# Mutating an antibody Fv against UPF0125 protein F4219_06165

The target was UPF0125 protein F4219_06165 from a Gammaproteobacteria bacterium.

Target sequence: MRVNVVYAVVGQAWEVDLECPTGTRVIEAVELALEENEFKEVELKGEETFAVWNEVVRRSHVLQDGDRLEILRDLVVSPMERRRMYAKLNKPDPD

Starting Fv, numbered sequentially along each chain: VH: QVQLQQSGPELVRPGASVKMSCKASGYNITIYSMHWVKQRPGQALEWIGMIDTDDDGETLNQKFRGKATLNVDKSSNTAYMQLSSLTSEDSAVYYCARTRSLRFYWGQGTTLTVSS VL: DIQMTQSPASLSASVGETVTITCRASENIANFLTWYQQKQGKSPQLLVYNGNKLAEGVPSRFSGSGSGTQFSLKINSLQPEDFGGYFCQHNAIQGYTFGGGTKLEVK

Backbone model:
């Protein structure tokens, strides 16, 4: 199973292609991506948002072949976009 | 640098519950998943489960559903595991472990003795 | 669930010998396999990750090999400190399972 992983902050992004077992979850793919040379400068801060094809997901979300996983930090979004993101996860807006 | 410090030994009676802790230092506990592992004397390691810090979600081995409950306190950088309805089969060493790239970095273990 | 079959369960050897421990996965796990050493009364210590990569500080007499469903840990020229427990672990899909373990004892 192939998965593309992107880590993005304001003004900077890193990207890697992974080969994963079928049924790999987001959290597992993130950990695997952190071992790649492309991610050698990446350090998780614990405030990241995870999305698959622009849809916000939980780290327990099961990936499919060809998925694009985005790890997003410190990105500015409108209050409406933020509510929309958390509503899709059935999770309260933190502020 | 990175250390996992587990709570001390526990001696409890059958039917009781126990809560053990795993304090992380050298990193923010919410960045990586925290795992718990059981080892009975002379026996193999058993994976109990993990806690995902995204929504305090836990994933448990089916064997430990209803037995173990996992939590994280972000403010103290500490993970917790509660074991309920204790029996002699729960007497074991319990490890916390953080993952990085699917590798476990282990705490020193907490010995639980359930004495009739 | 992916089952890990580790063999042998116990092994007697002398200092200076070469030994091999194996793990077999019930499904293809690519290279998602880790080896640990555990001495009596102590927590496990990382030896080999991703099937064949040596952890920092681990002596070069340790080596891992294999991929897919068949994996081996080889210890060349055993030293006195190498006796103890050894476990494999897979790190994929719906949990983490350990091999049954191998007790390496001095003859």
């Amino acid at each position: 199973m192939r998965v593309n992983v992107v880590y993005a902050v304001v003004g900077q992004a890193w990207e890697v292609d992974l080969e994963c077992p079928t049924g790999t979850r987001v959290i597992e793919a993130v950990e695997l991506a952190l071992e790649e040379n492309e991610f050698k400068e990446v350090e998780l801060k614990g405030e990241e948002t995870f999305a698959v094809w622009n849809e916000v997901v939980r780290r327990s979300h099961v990936l499919q072949d060809g998925d694009r996983l985005e790890i997003l930090r410190d990105l500015v979004v409108s209050p409406m976009e933020r509510r929309r993101m958390y509503a899709k996860l059935n999770k309260p807006d933190p502020d | 640098q990175v250390q996992l410090q587990q709570s001390g030994p526990e001696l409890v009676r059958p039917g009781a519950s126990v809560k053990m802790s795993c304090k992380a230092s050298g990193y923010n506990i919410t960045i990586y998943s925290m795992h718990w592992v059981k080892q009975r004397p002379g026996q193999a390691l058993e994976w109990i489960g993990m806690i995902d810090t995204d929504d305090d979600g836990e994933t448990l081995n089916q064997k430990f559903r209803g037995k173990a409950t996992l939590n994280v306190d972000k403010s103290s950088n500490t993970a917790y595991m509660q074991l309920s309805s204790l029996t002699s089969e729960d007497s074991a060493v319990y490890y916390c472990a953080r993952t990085r790239s699917l590798r476990f970095y282990w705490g020193q273990g907490t010995t639980l003795t359930v004495s009739s | 669930d992916i089952q890990m079959t580790q063999s042998p369960a116990s092994l007697s050897a002398s200092v200076g010998e070469t030994v091999t421990i194996t793990c077999r996965a019930s499904e293809n796990i690519a290279n998602f396999l880790t080896w640990y050493q555990q001495k009596q009364g102590k927590s496990p210590q990382l030896l080999v990750y991703n099937g064949n990569k040596l952890a920092e500080g681990v002596p070069s007499r340790f080596s891992g090999s294999g991929s897919g469903t068949q994996f081996s840990l080889k210890i060349n020229s055993l030293q006195p400190e190498d006796f103890g427990g050894y476990f494999c672990q897979h790190n994929a899909i719906q949990g983490y399972t350990f091999g049954g373990g191998t007790k390496l004892e001095v003859k």

All structures and binding changes were computed predictions, unconfirmed by measurement.

## Heavy-chain Y32D and R103Y

Heavy-chain Y32D with R103Y was a predicted loss for binding, so the starting design remained the reference. Y32 in CDR-H1 had only grazed target L34, whereas R103 in CDR-H3 had formed a salt bridge with target E35. The mutant could not be placed reliably. Losing that charge pair was a plausible cause, though Y32D may have contributed.

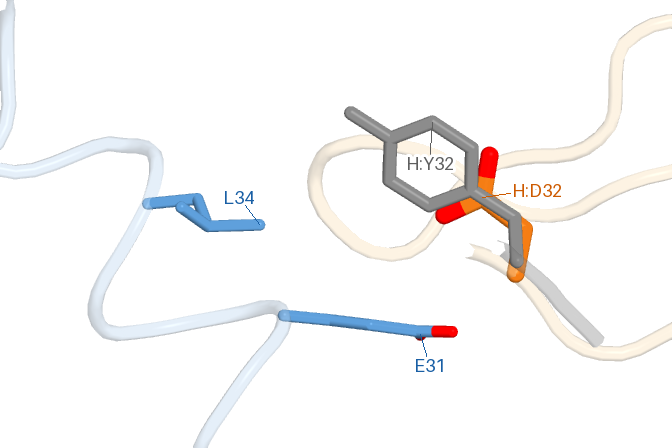
Heavy-chain Y32D, overlaid on the reference pose near target E31 and L34, with the old side chain gray, the new one orange and target residues blue. These views use one predicted model apiece and draw its polar contacts as dashes; some don't hold up in repeat predictions, and the text doesn't count them.

## Heavy-chain N28M and D54V, light-chain I93P

Following heavy-chain N28M and D54V and light-chain I93P, the complex showed essentially unchanged predicted binding, and none was kept. Heavy-chain position 28 still brushed target K45. In CDR-H2, V54 lay against target R59 but lost the aspartate's hydrogen bond to its backbone, which neighbouring D55 picked up. In CDR-L3, proline extended the packing from target G23 to P21, T24 and E28, without net benefit.

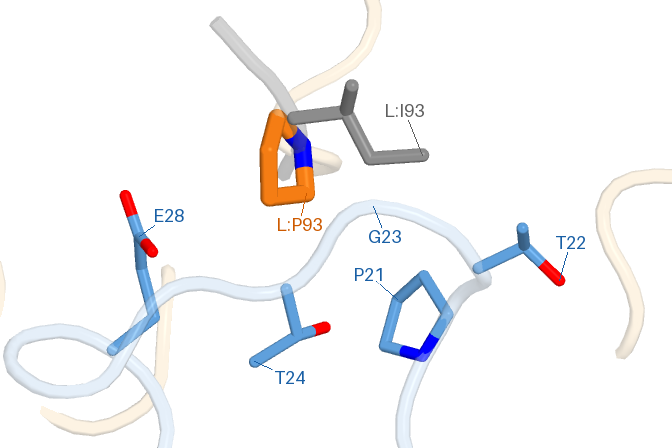
Light-chain I93P beside target P21, G23, T24 and E28.

## Heavy-chain S101Y and L102V, light-chain Y96F

Once heavy-chain S101Y and L102V and light-chain Y96F were introduced, the Fv became a weaker predicted binder, and the reference stood. In CDR-H3, S101 had hydrogen-bonded to target E31 and E35, while L102 rested on target E28 and L32. Light-chain Y96 had scarcely reached E28. No dependable pose emerged, so crowding at 101 and poorer packing at 102 remained guesses.

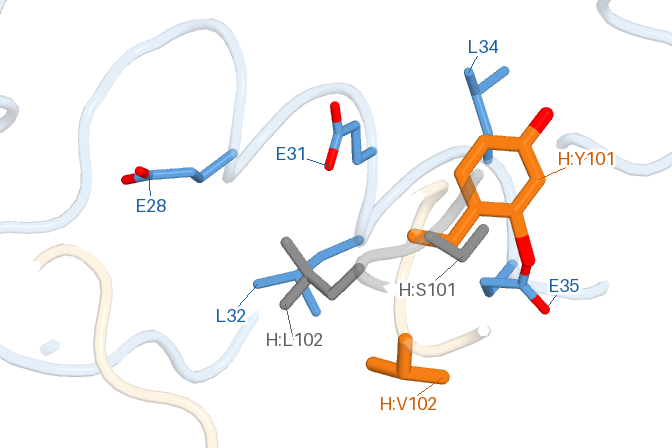
Heavy-chain S101Y and L102V with target E28, E31, L32 and E35.

## Heavy-chain T30E and T59Y

Grafting heavy-chain T30E and T59Y onto the reference left its modelled grip about the same, and both were dropped. Position 30 in CDR-H1 went from grazing target R59 to hydrogen-bonding it through the Fv backbone, and heavy-chain D54 gained a salt bridge with target R58. In CDR-H2, Y59 lost the threonine's hydrogen bond to target R25, perhaps cancelling those gains.

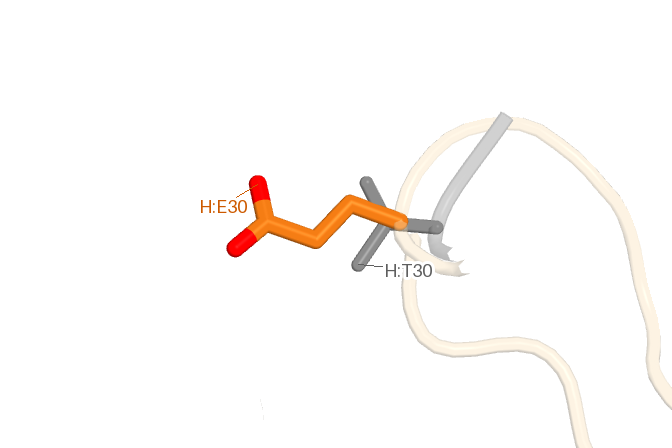
Heavy-chain T30E, with the earlier Fv overlaid on the mutant's pose.

## Heavy-chain I31M, D56E and L102F

Heavy-chain I31M, D56E and L102F were together a large predicted gain for binding, and this mutant became the reference. F102 kept the leucine's contacts with target E28 and L32 and also reached P21 and T24. M31 gave up packing on target L44 and a backbone hydrogen bond to R59, while E56 newly brushed target R58. Heavy-chain D55 gained hydrogen bonds to the target backbone at R59 and S60 as heavy-chain D54 lost its own. An aromatic ring covering more nonpolar surface was an attractive explanation, but no mutant isolated it.

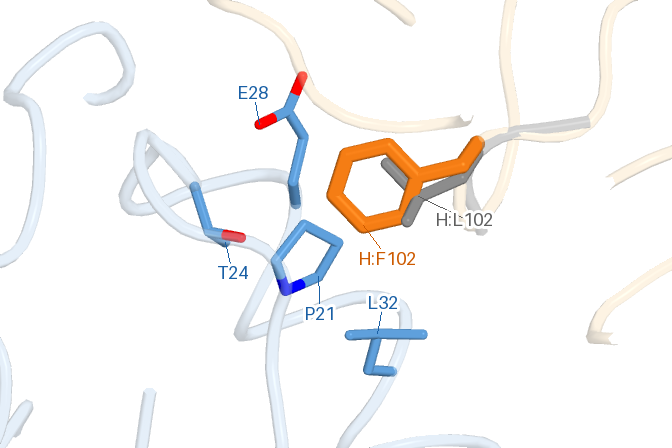
Heavy-chain L102F among target P21, T24, E28 and L32, with the earlier Fv overlaid on the mutant's pose.

## Heavy-chain T53R and D55E, light-chain F32R

With heavy-chain T53R and D55E and light-chain F32R, the complex showed severely impaired predicted binding, and the mutant was discarded. T53 had only grazed target R59, but D55 had made a salt bridge and hydrogen bonds along the target's R58–S60 loop. F32 in CDR-L1 had covered target E19, C20 and P21. The new pose was uncertain; added positive charge near target arginines, a longer acid or the missing ring could each have hurt.

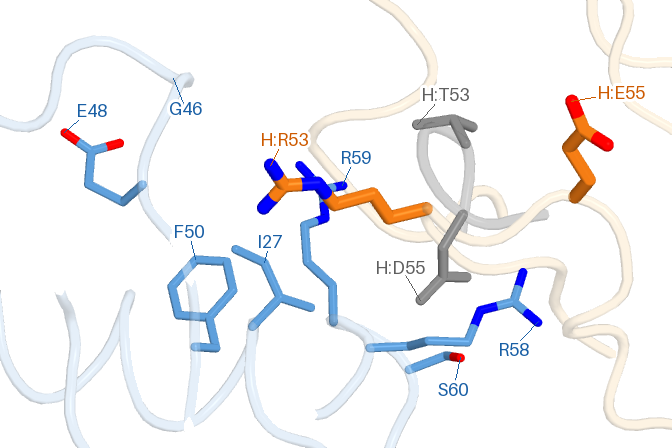
Heavy-chain D55E and T53R, overlaid on the reference pose near target I27, R58, R59 and S60.

## Heavy-chain S33T and G57V

Once heavy-chain S33T and G57V were introduced, the Fv became a tighter predicted binder and the new reference. T33 in CDR-H1 brushed target I27, as serine had. In CDR-H2, V57 packed against target S60, which glycine had hardly reached, although heavy-chain D55 lost its salt bridge with target R58. Extra packing or stiffer loops from the β-branched residues may have outweighed that loss.

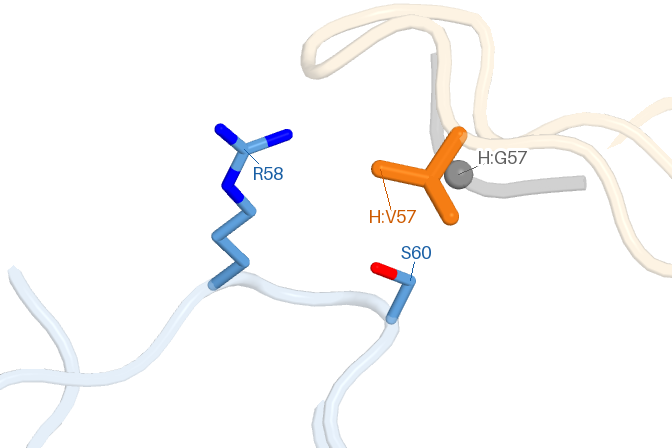
Heavy-chain G57V beside target R58 and S60.

## Heavy-chain S101A

Grafting heavy-chain S101A onto the reference left its computed grip essentially unchanged, so it was set aside. Alanine kept the main-chain hydrogen bond to target E31 and packed against that residue, but lost the hydroxyl's bonds to E35 and the E31 backbone. Those bonds apparently added little, perhaps because water could replace them.

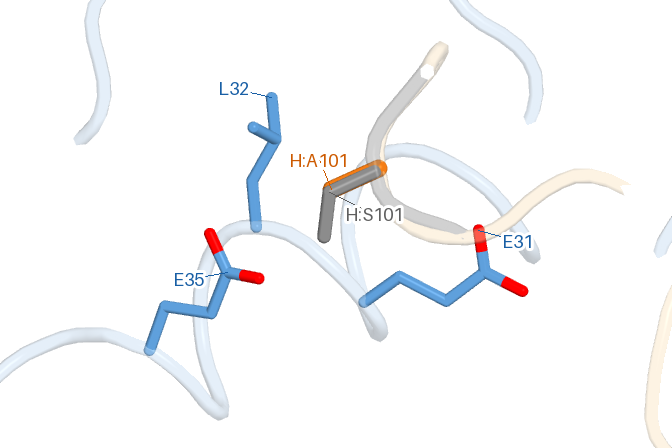
Heavy-chain S101A with target E31, L32 and E35.

## Heavy-chain R100V

Heavy-chain R100V was a predicted gain for binding and was carried forward. Both residues at this CDR-H3 position merely skirted target E31 and E35, so the contacts did not explain the result. Valine may have steadied the loop where arginine had made no salt bridge to the nearby acids.

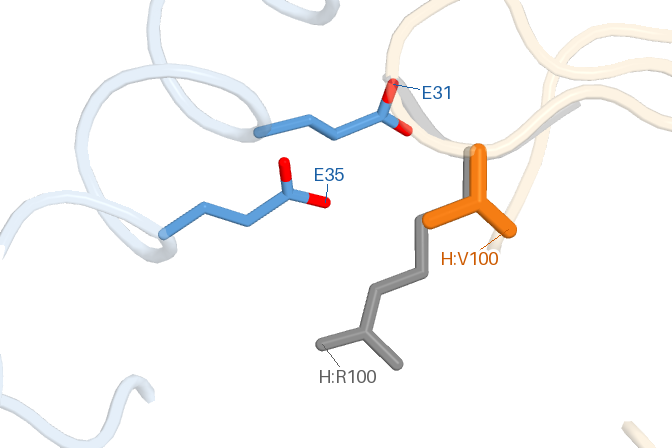
Heavy-chain R100V near target E31 and E35.

## Heavy-chain F102S, light-chain F32A and Y96F

Following heavy-chain F102S and light-chain F32A and Y96F, predicted binding was greatly impaired, and the reference stood. F102 had spanned target P21, T24, E28 and L32, F32 had covered target E19 to P21, and Y96 had grazed target E28. No trustworthy pose was found. Stripping both rings from around P21 probably removed much of the hydrophobic contact.

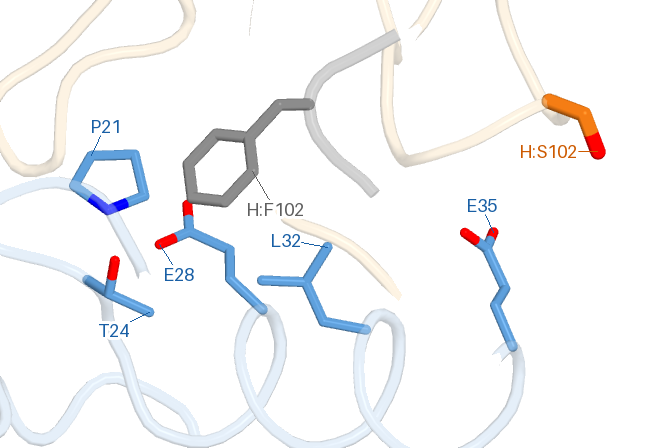
Heavy-chain F102S, overlaid on the reference pose near target P21, T24, E28 and L32.

## Heavy-chain T99H and R103Y

With heavy-chain T99H and R103Y introduced, the Fv became a much weaker predicted binder, and neither was kept. T99 in CDR-H3 had lightly touched target E31, and R103 had paired with target E35. The mutant's placement was unresolved, but neutral tyrosine could not have preserved that salt bridge, and histidine may have crowded the loop.

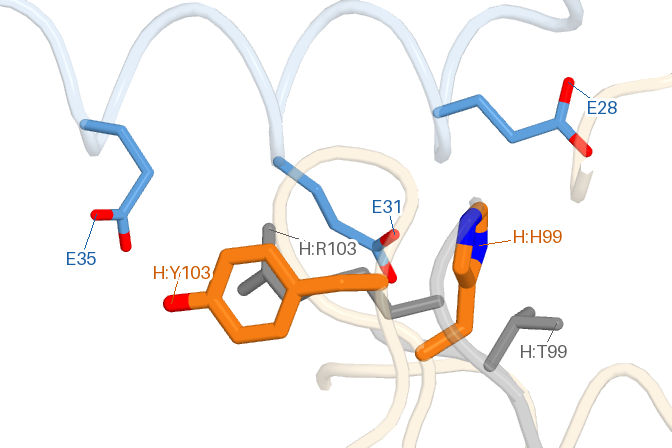
Heavy-chain T99H and R103Y with target E28, E31 and E35.

## Heavy-chain V57T and R103Y

Grafting heavy-chain V57T and R103Y onto the reference greatly loosened its predicted grip, and both were dropped. Threonine put a hydroxyl where valine had packed on target S60, and the partner for target E35 was again removed, with no reliable pose resulting. R103Y had now fared badly with three different companions, which implicated it without isolating it.

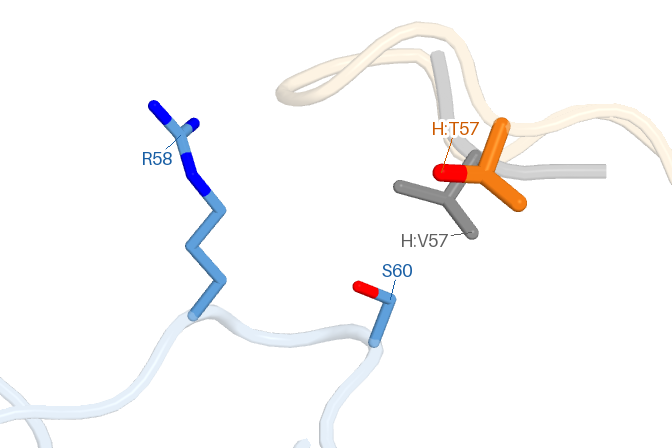
Heavy-chain V57T near target R58 and S60.

## Heavy-chain M50F and V100L, light-chain Y96H

Heavy-chain M50F and V100L with light-chain Y96H were a large predicted loss for binding and were not retained. F50 in CDR-H2 lay against target R25, as methionine had, L100 packed more closely on target E31, and H96 lost a light touch with target E28. Elsewhere, heavy-chain T33 lost the hydrogen bond and packing it had by then made with R25, and heavy-chain D52 lost its packing on target R59. The bulkier residues may have displaced these neighbours.

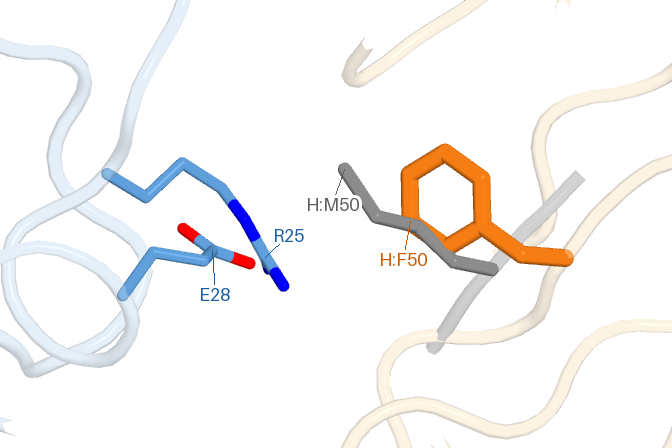
Heavy-chain M50F beside target R25 and E28.

## Heavy-chain D54E and F102N

Following heavy-chain D54E and F102N, the complex showed sharply impaired modelled binding, leaving the reference in place. E54 still rested on target R59, but N102 only grazed target P21 and E28 and no longer reached T24 or L32. A small polar amide seemed a poor substitute for the ring.

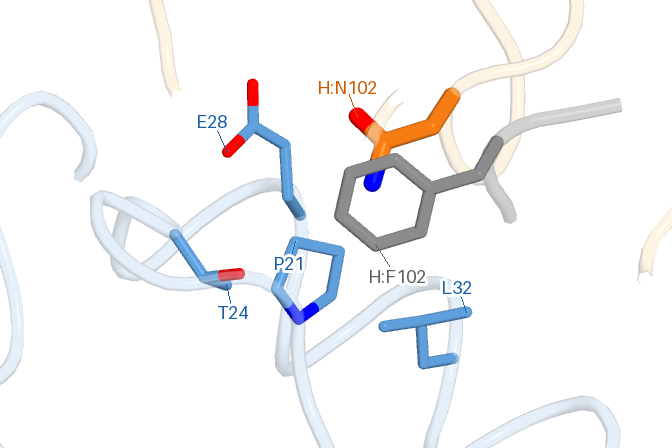
Heavy-chain F102N with target P21, T24, E28 and L32.

## Heavy-chain S101A, light-chain F32Y and Q94L

Once heavy-chain S101A and light-chain F32Y and Q94L were introduced, the Fv became a tighter predicted binder, and all three were kept. A101 traded its hydroxyl bonds for packing on target E31 and L32. Light-chain Y32 lost target E19 but stayed on C20 and P21, adding a hydrogen bond to the C20 backbone. Position 94 in CDR-L3 made no lasting contact either way. Since S101A alone had been neutral on an earlier reference, the new hydrogen bond was a plausible, unproven contributor.

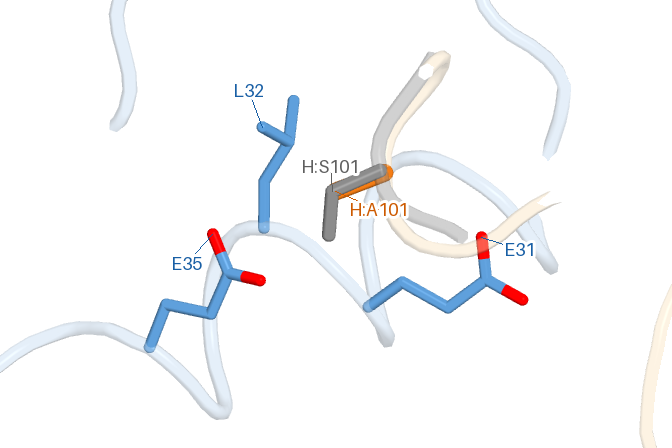
Heavy-chain S101A beside target E31, L32 and E35.

## The resulting Fv

The best design carried heavy-chain I31M, S33T, D56E, G57V, R100V, S101A and L102F with light-chain F32Y and Q94L. It was predicted to bind far better than the start, with a confidently modelled interface.

Final sequence: VH: QVQLQQSGPELVRPGASVKMSCKASGYNITMYTMHWVKQRPGQALEWIGMIDTDDEVETLNQKFRGKATLNVDKSSNTAYMQLSSLTSEDSAVYYCARTVAFRFYWGQGTTLTVSS VL: DIQMTQSPASLSASVGETVTITCRASENIANYLTWYQQKQGKSPQLLVYNGNKLAEGVPSRFSGSGSGTQFSLKINSLQPEDFGGYFCQHNAILGYTFGGGTKLEVK

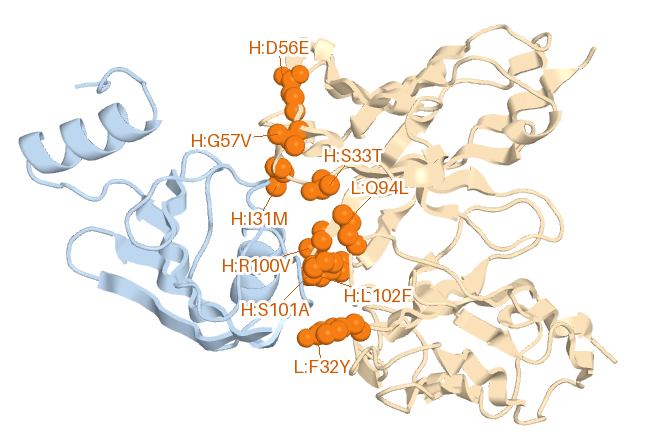
The whole final complex, with the target pale blue, the Fv pale orange and side chains differing from the start as orange spheres.

## What this target wanted from a binder

The predictions favored aromatic rings around target P21: phenylalanine at heavy-chain 102, reaching target T24 and E28, and tyrosine at light-chain 32, bonding to the target's C20 backbone. Along the target helix, they favored heavy-chain R103 opposite E35, a small residue at heavy-chain 101 and valine over arginine at 100.

The target's basic R58–S60 loop suited heavy-chain aspartates 52, 54 and 55, with V57 adding packing. Target R25 was held by heavy-chain T33 and M50.

The changes to avoid, all inferred from combined mutations, were removing the charge at heavy-chain 103, shrinking either ring or swapping it for a non-aromatic polar residue, placing arginine near the basic loop, and adding bulk beside target R25.